Researcher: The target is an Acinetobacter spore coat protein U domain-containing protein, possibly a single domain of it: MKKLLLLILSLSAYSIANAGFNILNTPEVISVGRCHMGYCSWSKSISTKIISETSKNVLLEATLLGGTSEFDPEDSRGGDQDIRWDKKPHKLIINCSYTKPSVGSGSQLTILDFSSEDGMPAVYDSDISVYFKYCHSYTDNGDAPKEFGYIN

The starting design is an 89-residue minibinder: PPAPVTPEELAADVRRNLPPVVEDPRRFDELEAAIASGPRAFFRQARRMLREVKDEARRRERDRGEDLGVPIITINILLGDVEEALAAL

Where do they meet?

Modeller: Mainly along the target's strand and loop from I51 to L59, with N95, Y98 and S107 nearby. The binder's N-terminal loop lies against target K56 and Y98, helix 1 hydrogen bonds to target E53 and S55, and helix 4 supplies largely hydrophobic packing. None of these binders has been made or assayed, so structures and binding effects alike are predictions.

Researcher: The first trial makes the binder substitutions R16->K/L78->I. Should we consider that a downgrade from the start?

Modeller: No, it is a large predicted upgrade and becomes the incumbent, the design we build on. In helix 1, K16 trades arginine's salt bridge with target E53 for a hydrogen bond to that residue's backbone. In helix 4, I78 rests on target T54 as leucine does, and binder D81 gains a hydrogen bond to target N57. Neither substitution can be credited alone.

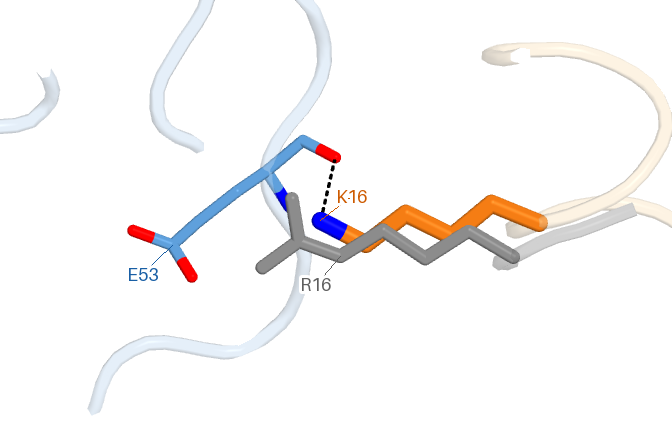
R16->K beside target E53, with the old side chain gray, the new one orange and the target blue. Throughout, dashed lines are the polar contacts of just the one model drawn; some don't hold up in repeat predictions, and the text doesn't count them.

Researcher: Is V5->R/D81->H tolerated without loss of affinity?

Modeller: No, predicted affinity falls sharply, and the variant cannot be placed reliably. In the incumbent, loop residue V5 lies against target K56, and D81 bonds to target N57. Arginine might repel that lysine, and histidine might break the bond, but both are inferences.

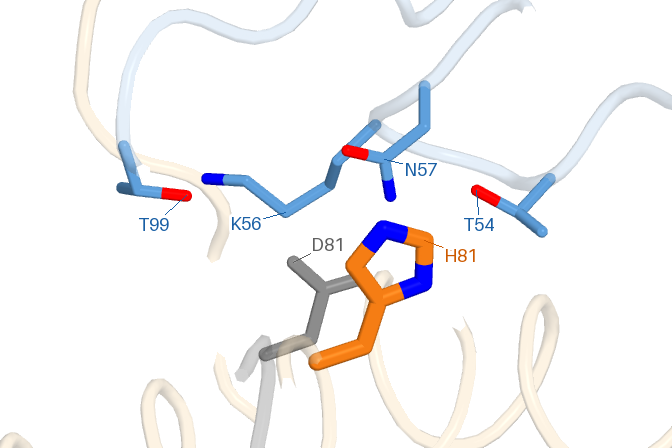
D81->H overlaid on the earlier pose, near target T54, K56, N57 and T99.

Researcher: Will the target be bound less tightly after D13->Y/N76->Q?

Modeller: Yes, far less tightly in the prediction, with no dependable binding arrangement. D13 in helix 1 nestles against target T54 and S55, hydrogen bonding to the serine's side chain and backbone, while N76 in helix 4 has no lasting contact. A bulky ring probably cannot replace that small carboxylate, though the pairing leaves the blame uncertain.

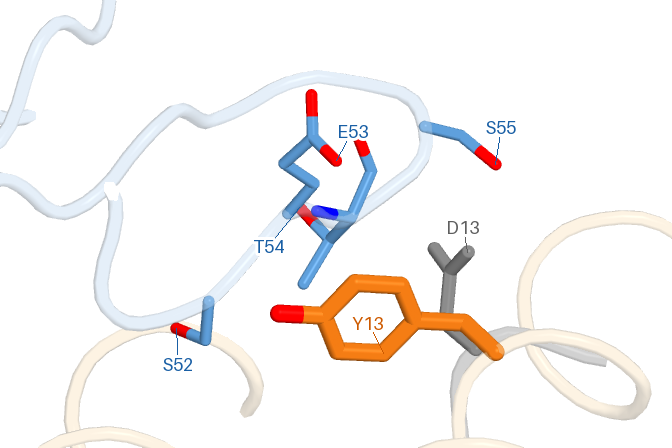
D13->Y overlaid on the earlier pose, near target S52, E53, T54 and S55.

Researcher: Which better describes D81->E, a stronger binder than the incumbent or a weaker one?

Modeller: Neither; it is predicted to bind about equally. The longer acid keeps the hydrogen bond to target N57, adds one to target T54 and leans on target K56. The extra contacts bring no clear benefit, so D81 stays.

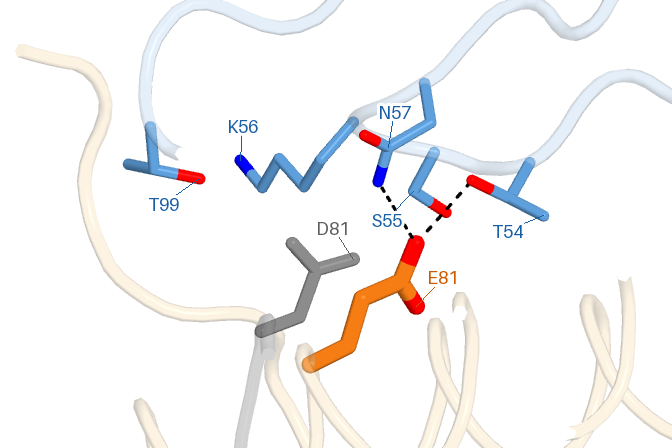
D81->E among target T54, S55, K56, N57 and T99.

Researcher: Should N17->K/V70->E bind worse than the incumbent?

Modeller: Yes, it is expected to bind far worse, and no trustworthy complex emerges. N17 in helix 1 ordinarily hydrogen bonds to the backbone of target E53, and V70 in helix 4 covers target I51. Both become longer and charged, and this trial alone cannot separate their effects.

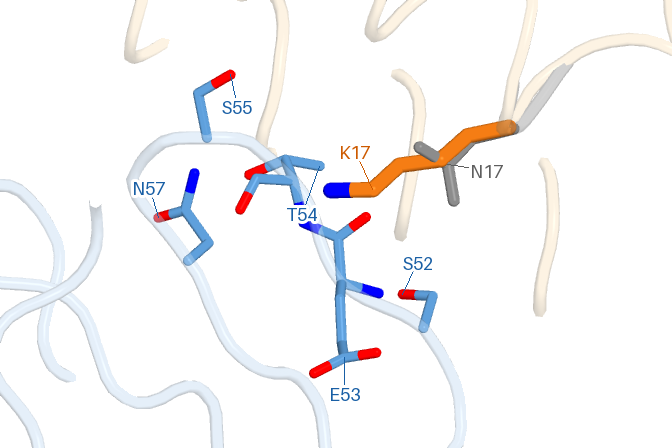
N17->K overlaid on the earlier pose, near target S52, E53, T54, S55 and N57.

Researcher: Is K16->R/I73->F a stronger binder than the incumbent?

Modeller: No, it is modelled as roughly equivalent and is not kept. R16 restores the salt bridge with target E53 in place of the backbone bond. In helix 4, I73 touches target L59 and S107, whereas F73 touches target L59, N95 and L109. Binder I77 leaves target L59 and N95 for K100, and binder E9 loses target S55, so gains and losses may cancel.

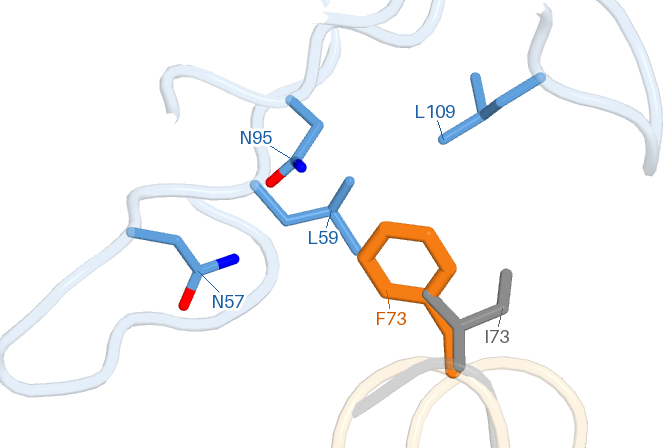
I73->F near target N57, L59, N95 and L109, with the old binder overlaid on the new pose.

Researcher: Does D81->G count as a downgrade?

Modeller: Yes, a predicted downgrade. Glycine gives up the hydrogen bond to target N57 and makes no persistent contact. Its flexibility may also loosen helix 4.

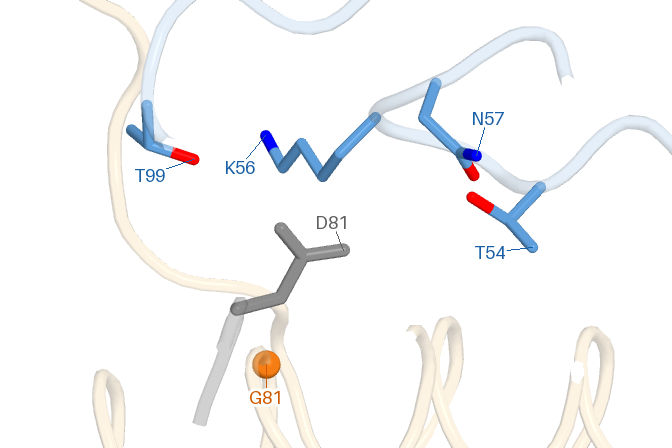
D81->G near target T54, K56, N57 and T99.

Researcher: Can the binder take N76->D without losing affinity?

Modeller: Yes, and computed affinity even improves, making this the incumbent. Asparagine has no stable partner here, while aspartate just grazes target K100, and binder E84 gains a hydrogen bond to target T99. Attraction between the acid and the lysine may help, though so faint a contact is an incomplete explanation.

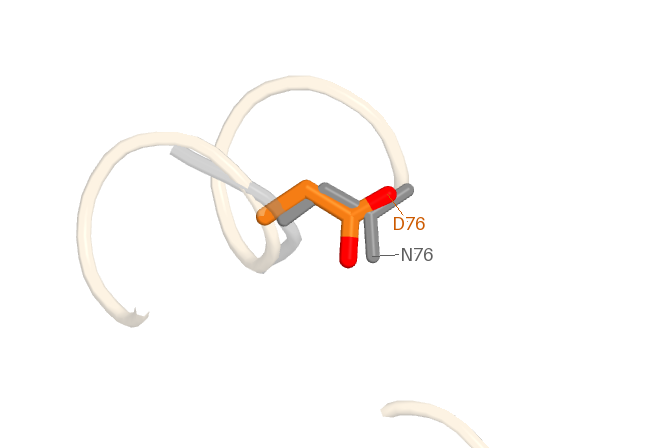
N76->D, with no target residue near enough to be drawn.

Researcher: Is the target held less tightly after D81->T?

Modeller: Yes, less tightly, according to the prediction. D81 now lies against target K56 as well as bonding to target N57. Threonine loses the bond and only brushes the lysine, suggesting that its short, neutral side chain is a poor stand-in for a carboxylate.

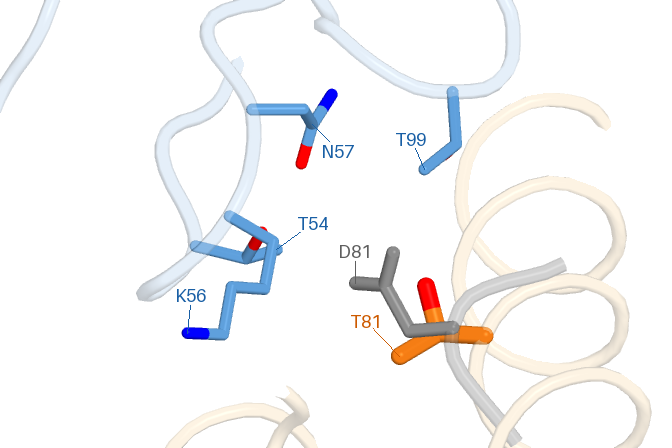
D81->T near target T54, K56, N57 and T99.

Researcher: Is P4->A/I73->F better described as stronger or weaker than the incumbent?

Modeller: As a weaker predicted binder. Loop position 4 skims target K56 either way. F73 exchanges target L59 and S107 for N95 and L109, while binder V5, V70 and I77 lose their packing on target K56, I51 and L59, respectively. A new salt bridge from binder E84 to target K56 apparently does not compensate. Both phenylalanine variants disturb I77, hinting that the ring crowds its neighbour.

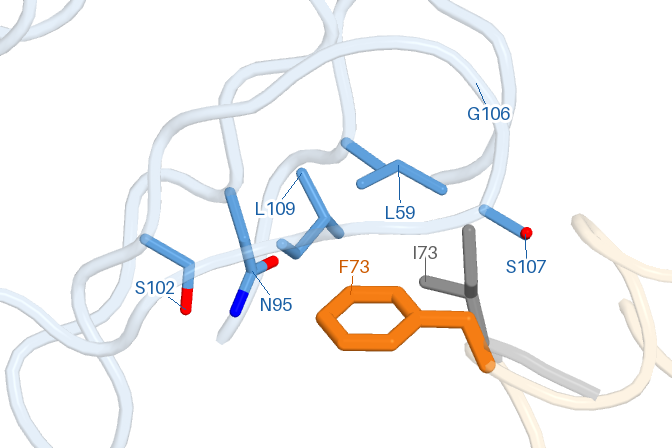
I73->F among target L59, N95, S107 and L109.

Researcher: In deciding what to keep, should we expect I78->V/D81->N to bind worse?

Modeller: Yes, it is predicted to bind worse, so it is dropped. The smaller valine scarcely reaches target T54. N81 still touches target K56 but lacks the bond to target N57, with which binder I77 also loses contact. Either reduced bulk or lost charge could be responsible.

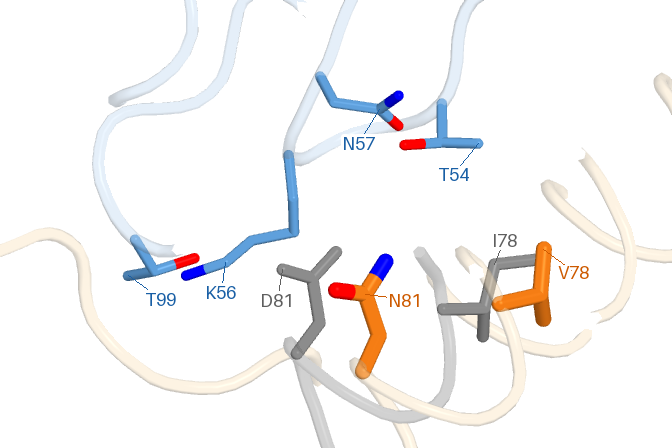
I78->V/D81->N near target T54, K56, N57 and T99.

Researcher: Is A3->P/V70->E a stronger binder than the incumbent?

Modeller: Yes, much stronger by prediction, and it takes over as incumbent. E70 preserves valine's packing on target I51 and adds a salt bridge to target K49, despite the like charge of target E61 nearby. P3 keeps alanine's backbone hydrogen bond to target K56 and may stiffen the loop. Binder P2 and T74 gain packing on target T99 and S52, respectively, while D81 comes off target K56.

The credit cannot be divided, but E70 fits a favorable design here, which casts suspicion on N17->K in the earlier pairing.

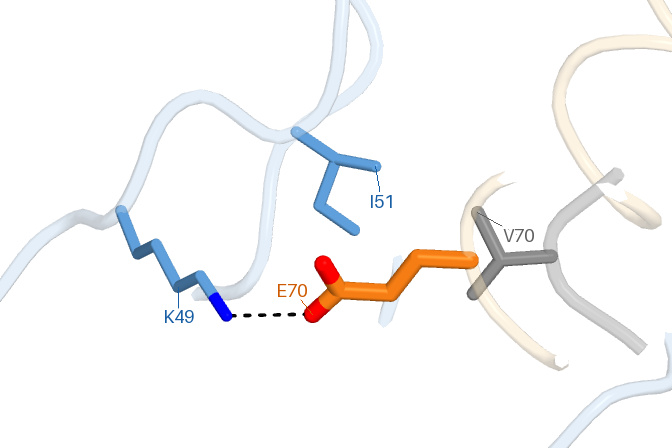
V70->E beside target K49 and I51.

Researcher: Would K16->R/I77->N be a downgrade?

Modeller: Yes, a large one in predicted binding. R16 loses the backbone bond to target E53 and hardly meets that residue. In helix 4, I77 packs against target N57 and N95, while asparagine keeps the former contact and hydrogen bonds to the latter. The binder shifts, gaining some packing on target K56 and L109 but losing the salt bridge to target K49 and contacts with target T99. Hydrophobic bulk at 77 may help seat the helix, though it is not tested alone.

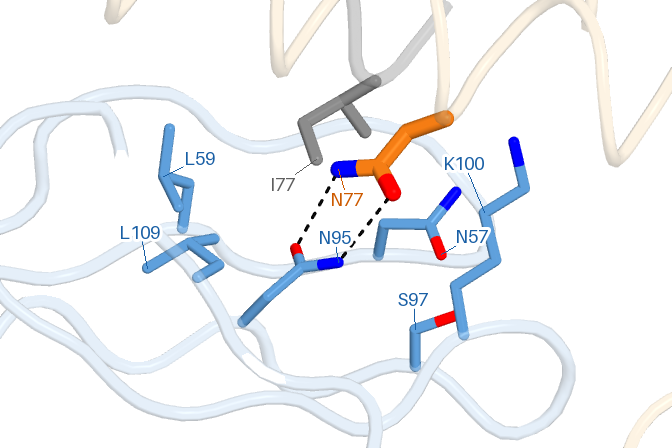
I77->N among target N57, L59, N95 and K100.

Researcher: Is D13->E tolerated with affinity intact?

Modeller: No, much of the predicted affinity is lost. Glutamate retains the hydrogen bonds to target S55 and the contact with target T54, but stops packing against the serine, as does binder E9. Binder K16 loses its bond to target E53, and P2 leaves target Y98, although N17 and I73 gain contacts with target S52 and L109. The extra methylene plausibly preserves the local bonds at the expense of the surrounding fit.

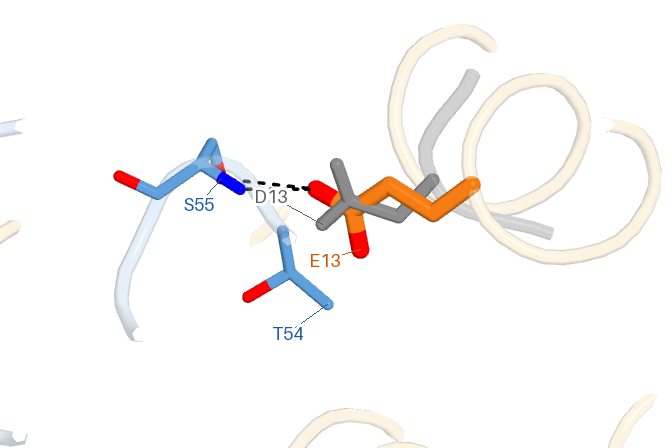
D13->E beside target T54 and S55.

Researcher: Will binding be less tight after K16->W/E70->I?

Modeller: Yes, it is computed to be less tight. Tryptophan makes only glancing contact with target E53, without the backbone bond. I70 still covers target I51 but cannot form the salt bridge to target K49. Binder T74 also lets go of target S52, and P2 of target T99, which new packing on target K56 does not appear to offset.

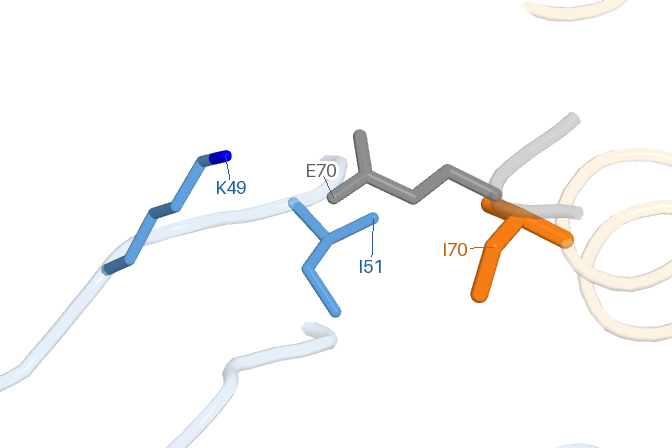
E70->I beside target K49 and I51.

Researcher: Which design is best overall?

Modeller: The incumbent carrying A3->P/R16->K/V70->E/N76->D/L78->I, which has a confidently modelled interface and is predicted to bind far better than the start. Its sequence is: PPPPVTPEELAADVRKNLPPVVEDPRRFDELEAAIASGPRAFFRQARRMLREVKDEARRRERDRGEDLGEPIITIDIILGDVEEALAAL

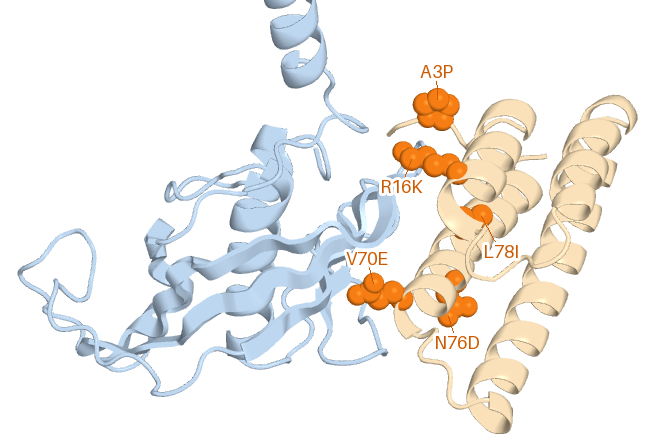
The final complex, with the target pale blue, the binder pale orange and side chains that differ from the start as orange spheres.

Researcher: What does this target want from a binder?

Modeller: The predictions favor closely fitted polar groups on helix 1: aspartate at 13 for target S55, with K16 and N17 bonding to the backbone of target E53. In the favored loop, P2 meets target Y98 and T99, while P3 and V5 hold target K56.

On helix 4, they favor isoleucines at 73, 77 and 78 against target L59, N95 and T54, with T74 bonding to target S52. Acids surround that patch: E70 for target K49, D76 near target K100, aspartate or glutamate at 81 for target N57, and E84 for target T99.

They argue against lengthening D13 or putting glycine or threonine at 81. Lysine at 17, asparagine at 77 and tryptophan at 16 also look unfavorable, and phenylalanine at 73 shows no advantage, though those judgments rest on paired substitutions.